Scientist: The target is a transposase family protein from Enterococcus: MPDLHHIKLLLGIKDKNIFITNVESKSIKNIKSLVVSATLSKEIRRCPLCKQMNHEGMIVKNGKKKSLMQLNKCANQLTYLALAKQRYHCRGCHTYFTANTYIVDRNCFIAKQVRYKILEELTEKQAMTTIA

The starting antibody Fv, numbered sequentially along its heavy (H:) and light (L:) chains, is: VH: EVQLQQSGPELVQPGASVKISCKTSGYDFTLSFMHWVKQSHGKSLEWIGGIFPALDLPSYKQSFKDKATLTVDKSSSTAYMELNSLTSEDSAVYYCATDRELYWGQGTLVTVSA VL: DILLTQSPAILSVSPGERVSFSCRASQSVGRYLHWFQQRINGSPRLLIEYATKSVSGIPSRFSGSGSGTDFTLTINSVESEDIADYYCQQFDTLPLTFGSGTKLEIK

Predicted starting complex, target first:
Amino acid sequence: MPDLHHIKLLLGIKDKNIFITNVESKSIKNIKSLVVSATLSKEIRRCPLCKQMNHEGMIVKNGKKKSLMQLNKCANQLTYLALAKQRYHCRGCHTYFTANTYIVDRNCFIAKQVRYKILEELTEKQAMTTIA
Amino acid sequence: EVQLQQSGPELVQPGASVKISCKTSGYDFTLSFMHWVKQSHGKSLEWIGGIFPALDLPSYKQSFKDKATLTVDKSSSTAYMELNSLTSEDSAVYYCATDRELYWGQGTLVTVSA
Amino acid sequence: DILLTQSPAILSVSPGERVSFSCRASQSVGRYLHWFQQRINGSPRLLIEYATKSVSGIPSRFSGSGSGTDFTLTINSVESEDIADYYCQQFDTLPLTFGSGTKLEIK
């Protein structure tokens, strides 16, 4: 398996719970783009809503929420972060929540428009063709 | 098969510059990070920096920012490192190494005449 | 910069003995640590990736353990071809750094 950790370091992605899984060249809106695929998953010690401790089986993984975030142009190359965020279910309060992240990068800032448009309702076919 | 073939040994005078090449084959050069490493005689390995060819974006250890320049030629799948203003302290073996499967070049000996 | 301290500087053992190499990091590097072998006049060769993962083409007598700040490379039964220098390298944080190395000698 390729070791993509150095790309994470180069992009300034500092969240230790983000792991790069793939890097590929794709056409997005007929523009050749670099897509960096990653996962975000956290150790959950207690429910963020009801505060109940995560005893065995109380907080379980419940699918993933995908988002496509446009990074600022890195060296004149249009680049996207495709982030699969782990979703959880708390059996104690019957709520759902998603792993979150704060990304700070002086070299590759997230473009505001793309960020808001794609985070919550993205389907691969429709959302990928409308992002700019 | 992955291959990293470095240019041959260099004997140069103090104050000169040298450009070392690392020609690659057998993998996707543009999507793999390329590292450069210095090894002085009898000493450990020292990371100089690296470059991600798809972004043409180098990163340097601070002590090498003014010494080394990393570039790539994507069309020939070749990475370059230029060392400027050479001194005897720059005499070493220099390696390129790819992030993918961690293959190393054979090394390039640079000798700066006293 | 993350300092990697390797000890001892020299290990001298007989063929067939079990040997362990120590690497300590000045701060946690998680599992982002590689082990390399360098024979005389050779390029470094990856032995263990991500602290504990075996590498294709490397003899099974090589193993790695540890995480965070304390790491160990182990050769279960040393062979004469194992005469080399051994380096740890962290890749958690830029700049990447190497340990000072441990030389393995065979009695």
């Amino acid at each position: 398996m390729p070791d993509l950790h150095h790309i994470k370091l180069l992009l300034g992605i500092k969240d230790k719970n983000i792991f790069i899984t793939n890097v590929e060249s794709k056409s997005i809106k007929n523009i050749k783009s670099l897509v960096v695929s990653a996962t975000l998953s956290k150790e959950i010690r207690r429910c963020p809503l009801c505060k109940q401790m995560n005893h065995e089986g109380m907080i379980v993984k419940n699918g993933k929420k995908k988002s496509l975030m446009q990074l600022n142009k890195c060296a004149n190359q249009l680049t996207y972060l495709a982030l699969a965020k782990q979703r959880y279910h708390c059996r104690g309060c019957h709520t759902y929540f998603t792993a979150n992240t704060y990304i700070v990068d002086r070299n590759c800032f997230i473009a505001k428009q793309v960020r808001y448009k794609i985070l919550e309702e993205l389907t691969e076919k429709q959302a990928m063709t409308t992002i700019a | 098969e992955v291959q990293l073939q470095q240019s041959g040994p260099e004997l140069v005078q103090p104050g000169a510059s040298v450009k070392i090449s690392c020609k690659t084959s057998g993998y996707d050069f543009t999507l793999s990070f390329m590292h450069w490493v210095k090894q002085s005689h009898g000493k450990s390995l020292e990371w100089i920096g690296g470059i991600f060819p798809a972004l043409d974006l180098p990163s340097y250890k601070q002590s090498f920012k003014d010494k080394a320049t990393l570039t790539v030629d994507k069309s020939s799948s070749t990475a370059y490192m230029e060392l400027n203003s050479l001194t005897s302290e720059d005499s070493a073996v220099y390696y390129c190494a790819t992030d993918r499967e961690l293959y190393w070049g054979q090394g390039t000996l640079v000798t700066v005449s006293a | 910069d993350i300092l990697l301290t390797q000890s001892p500087a020299i290990l001298s053992v007989s063929p067939g003995e079990r040997v362990s190499f120590s690497c300590r990091a000045s701060q946690s590097v998680g599992r982002y640590l590689h082990w390399f072998q360098q024979r005389i006049n050779g390029s470094p060769r990856l032995l263990i990736e991500y602290a504990t993962k075996s590498v294709s083409g490397i003899p099974s007598r090589f193993s790695g353990s540890g995480s965070g700040t304390d790491f160990t490379l182990t050769i279960n039964s040393v062979e004469s071809e194992d005469i080399a220098d051994y380096y740890c390298q962290q890749f958690d944080t830029l700049p990447l750094t190497f340990g000072s190395g441990t030389k393995l000698e065979i009695k």

Colleague: All structures and binding changes here come from computational prediction, with no laboratory measurement.

Scientist: Could L:L94→F cost the binder some of its grip?

Colleague: No, the predicted grip tightens, and this becomes the baseline. The CDR-L3 leucine touches target L9 (unprefixed residues are the target's). Phenylalanine also reaches L10, probably covering more of that helix's hydrophobic face.

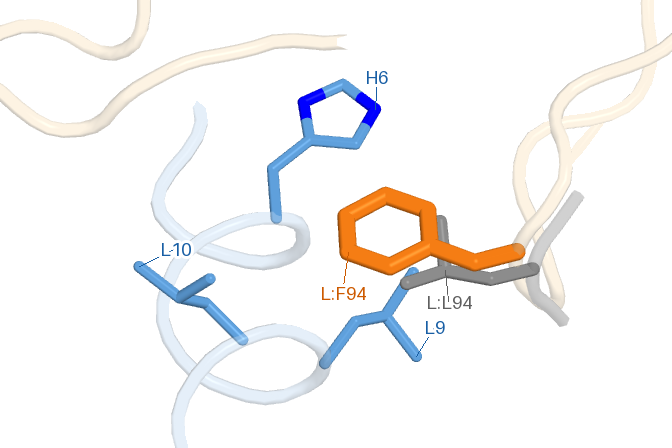
L:L94→F is shown with the old side chain gray, the new one orange, and target H6, L9 and L10 blue. These views use one predicted model apiece and draw its polar contacts as dashes; the discussion ignores those that don't recur across predictions.

Scientist: Is binding worse or better with H:F52→G/H:D56→T/L:Y32→H?

Colleague: Far worse, by prediction, with no reliable pose. In the baseline, H:F52 lies against I7 and L10, L:Y32 meets H5, and H:D56 has no steady partner. Glycine may leave a hydrophobic gap, though this round cannot separate the substitutions.

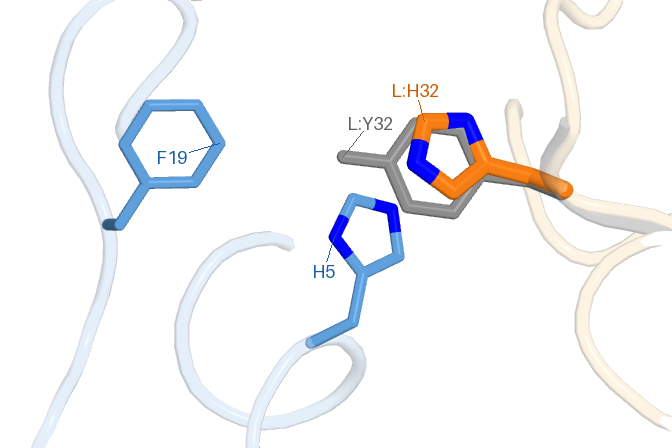
L:Y32→H is overlaid on the earlier pose beside H5 and F19.

Scientist: Is H:R100→G likely to make the binder stickier?

Colleague: No, likely unchanged, so the baseline stays. The CDR-H3 arginine rests on P2, while glycine only grazes D3 and H6. H:D99 shifts its packing from H6 to P2, perhaps compensating.

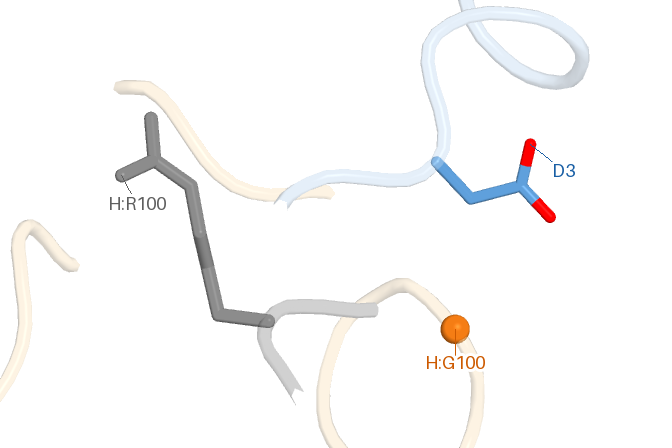
H:R100→G appears near D3, with the old binder overlaid on the new pose.

Scientist: Could H:F33→G/H:F52→K/L:D92→G loosen the grip?

Colleague: Yes, the modelled grip loosens greatly, and the pose is uncertain. The two phenylalanines cover H6, I7 and L10, and L:D92 makes a backbone hydrogen bond to H5. Removing both rings and putting a charge by hydrophobic residues plausibly spoils the fit.

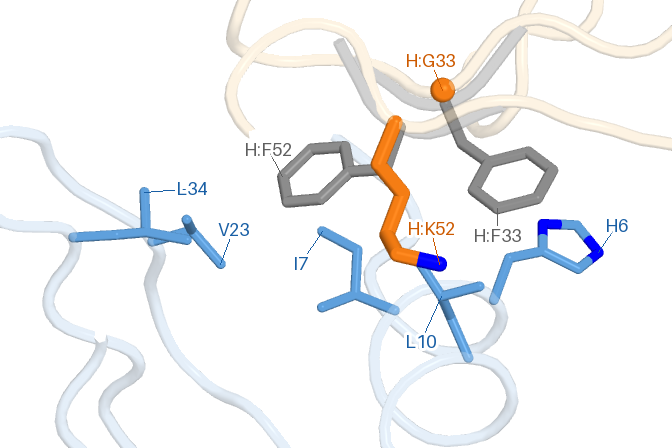
H:F33→G/H:F52→K is overlaid on the earlier pose near H6, I7 and L10.

Scientist: Does binding fare worse or better with H:L31→M/L:Y32→R/L:L96→P?

Colleague: Worse, in the prediction. The original residues touch V23, H5 and H6, respectively. Proline might distort CDR-L3, but without a dependable pose the cause remains open.

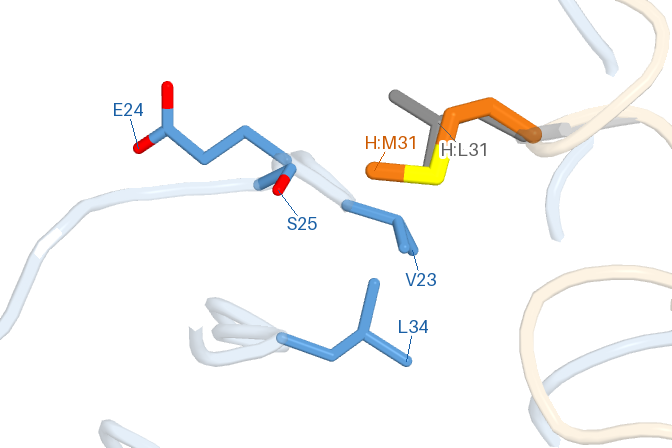
H:L31→M is shown with V23, E24, S25 and L34.

Scientist: Should H:D56→V make the binder stickier?

Colleague: No, expect about the same binding. This CDR-H2 aspartate has no steady contact and valine merely brushes A75, suggesting a peripheral position. The baseline keeps aspartate.

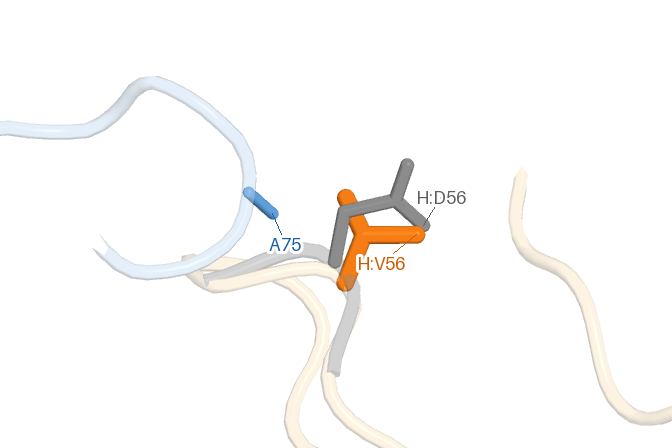
H:D56→V is shown beside A75.

Scientist: Could H:R100→K cost some grip?

Colleague: No, the computed grip stays as before, and so does the baseline. Lysine keeps the positive charge but gives up the contact with P2. L:Y50 picks up P2 while losing its hydrogen bond to D3.

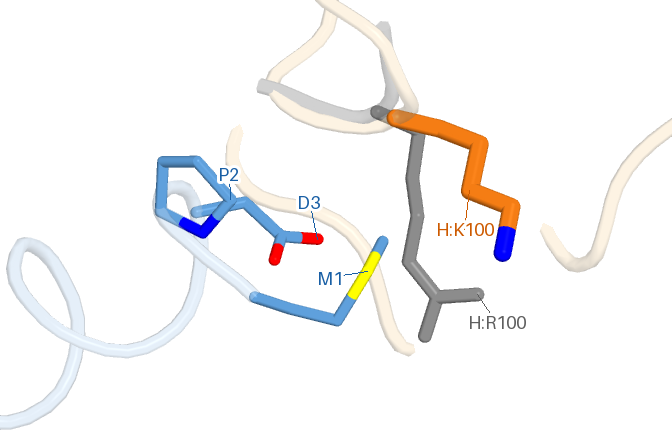
H:R100→K appears with M1, P2 and D3.

Scientist: Is binding worse or better with L:D92→S?

Colleague: Neither, as predicted, so it is not kept. Both residues hydrogen-bond to H5 through their backbone, which probably explains why the side chain matters little.

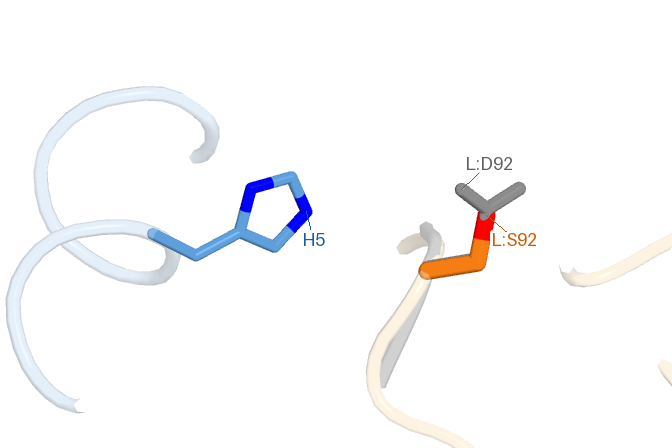
L:D92→S is shown beside H5.

Scientist: Is H:L31→I/H:A54→R/L:F94→Y likely to be stickier?

Colleague: No, likely less sticky, and no trustworthy pose emerges. In the baseline, H:L31 meets V23, H:A54 meets L34, and L:F94 covers L9 and L10. A bulky charge or an added hydroxyl may suit these nonpolar partners poorly.

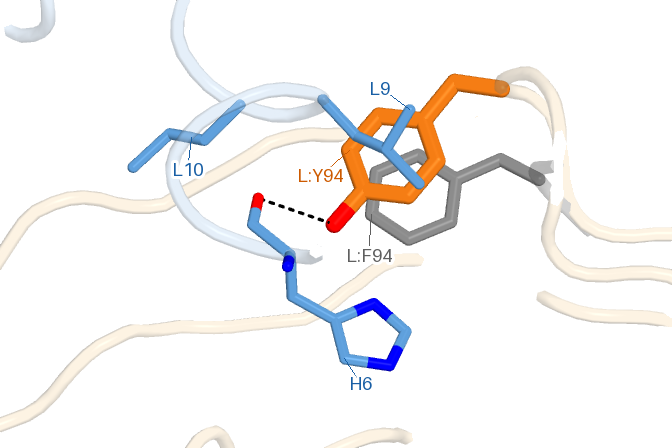
L:F94→Y appears with H6, L9 and L10.

Scientist: Could H:L55→V weaken the grip?

Colleague: No, the predicted grip holds level, and the baseline stands. The CDR-H2 leucine touches L34 and Q77, whereas the shorter valine keeps only Q77. A new salt bridge between L:D92 and K16 may offset that loss.

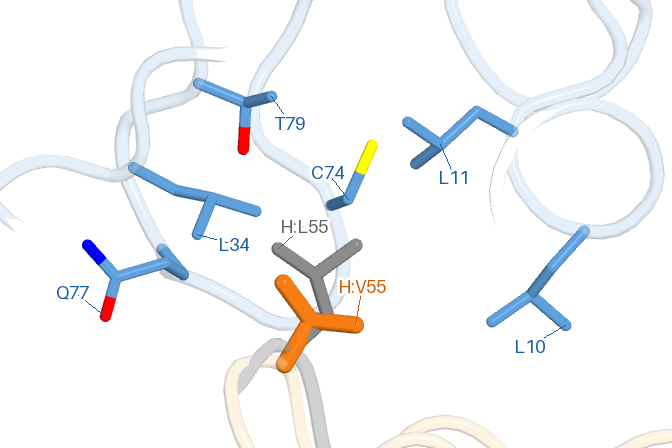
H:L55→V is shown among target residues including L34, C74 and Q77.

Scientist: Is binding worse or better with L:Y32→H alone?

Colleague: Neither, in the model, so tyrosine stays. Either ring in CDR-L1 lies against H5. That points toward the heavy-chain substitutions as the source of the second round's loss.

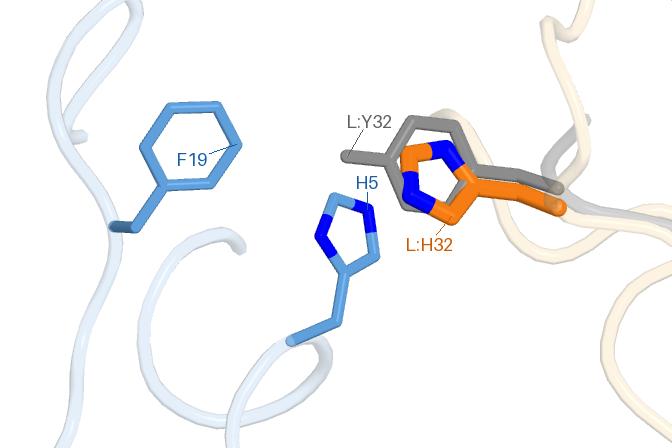
L:Y32→H appears beside H5 and F19.

Scientist: Is H:F33→V likely to make the binder stickier?

Colleague: Yes, likely stickier, and it joins L:L94→F in the baseline. This CDR-H1 position keeps H6 and L10 and adds I7, while H:F52 gains L34. The compact, branched valine may let the helix settle more snugly, although H6 loses contacts with H:D99 and L:L96.

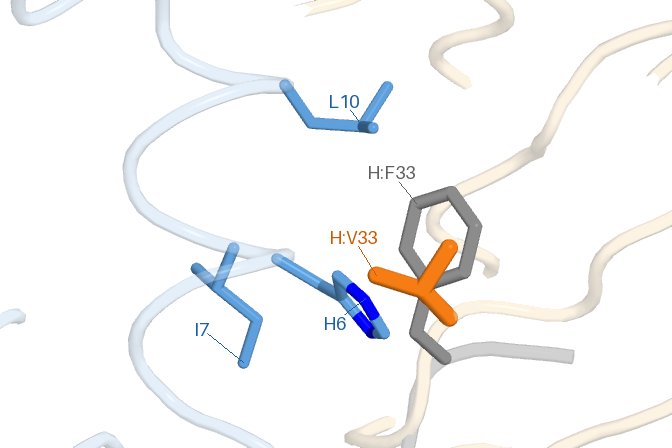
H:F33→V is shown with H6, I7 and L10.

Scientist: Could H:V33→I/H:F52→T/L:Y32→G cost some grip?

Colleague: Yes, a large loss is predicted, with no reliable pose. The substitutions enlarge the valine facing the helix, remove the ring against I7 and L34, and strip the side chain meeting H5. Every round replacing H:F52 has fared badly, which suggests it matters, but none changes it alone.

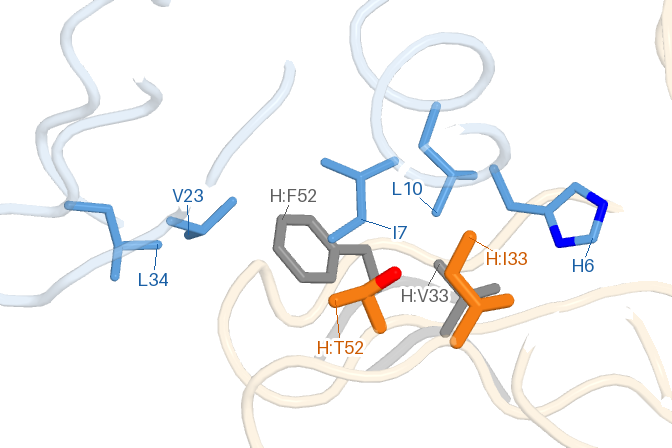
H:V33→I/H:F52→T appears with H6, I7, L10, V23 and L34.

Scientist: Is binding worse or better with H:S32→D/H:R100→S/L:F91→Q?

Colleague: Predicted binding is worse. L:F91 packs against both H5 and H6, whereas glutamine engages only H6. Serine at H:100 gives up arginine's contact with D3, H:32 still just grazes P2, and H:V33 loses H6 and I7. Thinner packing on the helix could be responsible.

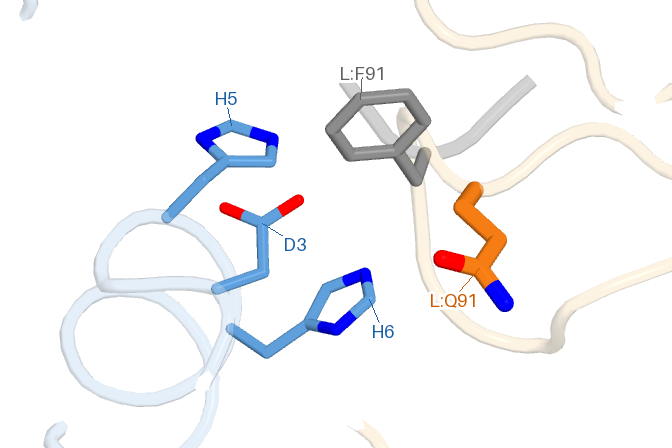
L:F91→Q is shown with D3, H5 and H6.

Scientist: Would H:D99→N/L:Y32→F/L:Y50→R make it stickier?

Colleague: No, likely unchanged, so none is kept. H:99 trades its contacts with M1 for a backbone hydrogen bond to D3, and phenylalanine at L:32 still meets H5. Arginine at L:50, in CDR-L2, loses tyrosine's hydrogen bond to D3 and only skims H5. These changes may cancel.

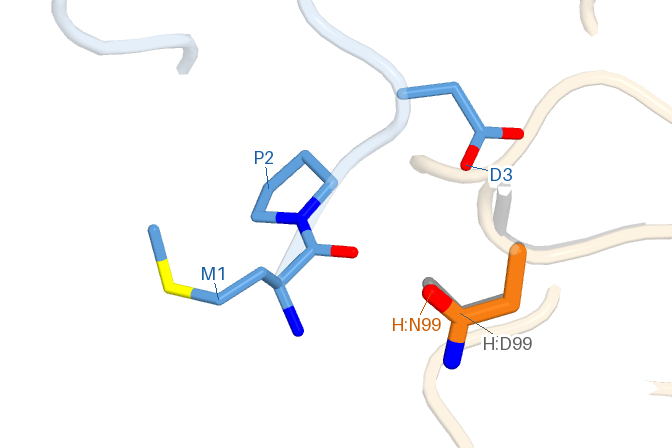
H:D99→N appears with M1, P2 and D3.

Scientist: Could H:V33→F/L:F91→V/L:F94→L loosen the grip?

Colleague: Yes, the computed grip loosens sharply. Reversing both accepted substitutions removes their added contacts with I7 and L10. Valine at L:91 keeps the backbone hydrogen bond to H5 but loses the ring's packing against H5 and H6. Its own share of the loss is unclear.

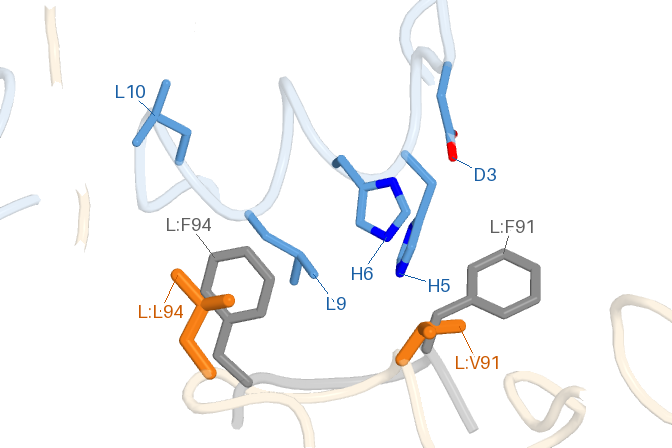
L:F91→V/L:F94→L is shown with D3, H5, H6, L9 and L10.

Scientist: Is binding worse or better with H:L57→M/H:D99→K/H:R100→G?

Colleague: Better, by prediction, making this the baseline. Methionine in CDR-H2 keeps leucine's contact with L10. In CDR-H3, aspartate's hold on M1 and arginine's on D3 give way to glancing contacts. Meanwhile, D3 exchanges its hydrogen bond with L:Y50 for bonds to H:S32 and the H:V33 backbone, and L:H34 meets P2.

Lysine may suit the acidic D3 better than aspartate does, and glycine may make room. No single substitution earns the credit, and H:R100→G alone makes no evident difference on the earlier baseline.

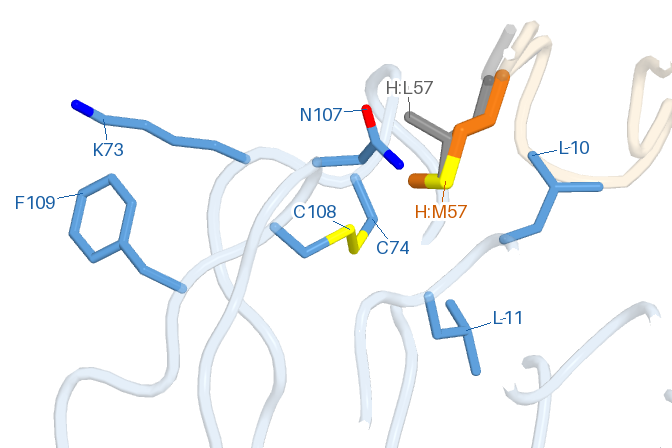
H:L57→M appears among target residues including L10, L11 and C74.

Scientist: Which design comes out best overall?

Colleague: The one carrying H:F33→V/H:L57→M/H:D99→K/H:R100→G/L:L94→F. It is predicted to bind far better than the starting design, with moderate confidence in its interface: VH: EVQLQQSGPELVQPGASVKISCKTSGYDFTLSVMHWVKQSHGKSLEWIGGIFPALDMPSYKQSFKDKATLTVDKSSSTAYMELNSLTSEDSAVYYCATKGELYWGQGTLVTVSA VL: DILLTQSPAILSVSPGERVSFSCRASQSVGRYLHWFQQRINGSPRLLIEYATKSVSGIPSRFSGSGSGTDFTLTINSVESEDIADYYCQQFDTFPLTFGSGTKLEIK

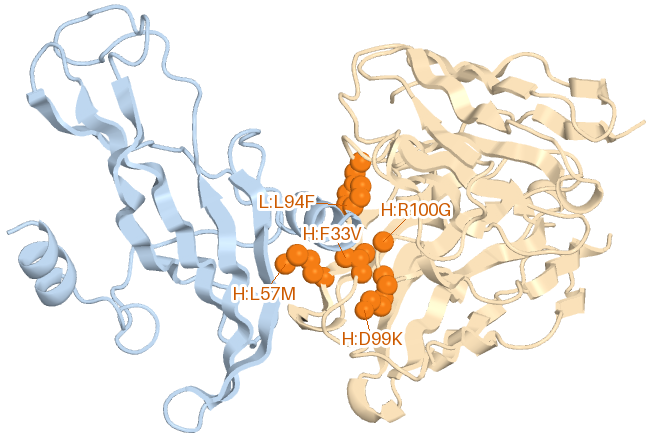
The whole final complex shows the target in pale blue and the binder in pale orange, with side chains that differ from the start as orange spheres.

Scientist: What does this target want from a binder?

Colleague: The predictions favor close, largely hydrophobic packing along its N-terminal helix. Single substitutions support phenylalanine at L:94, over L9 and L10, and compact valine at H:33, against H6, I7 and L10. Combined substitutions suggest keeping aromatic rings at H:52, facing I7, L10 and L34, and at L:91, facing H5 and H6.

Around D3, they favor hydrogen bonds from CDR-H1, seen when H:K99, H:G100 and H:M57 arrive together. L:32 accepts different rings, while H:55, H:56 and L:92 tolerate the single substitutions tried. They disfavor combinations that strip the central rings and, less certainly, those placing a charge against the hydrophobic patch or a proline at L:96.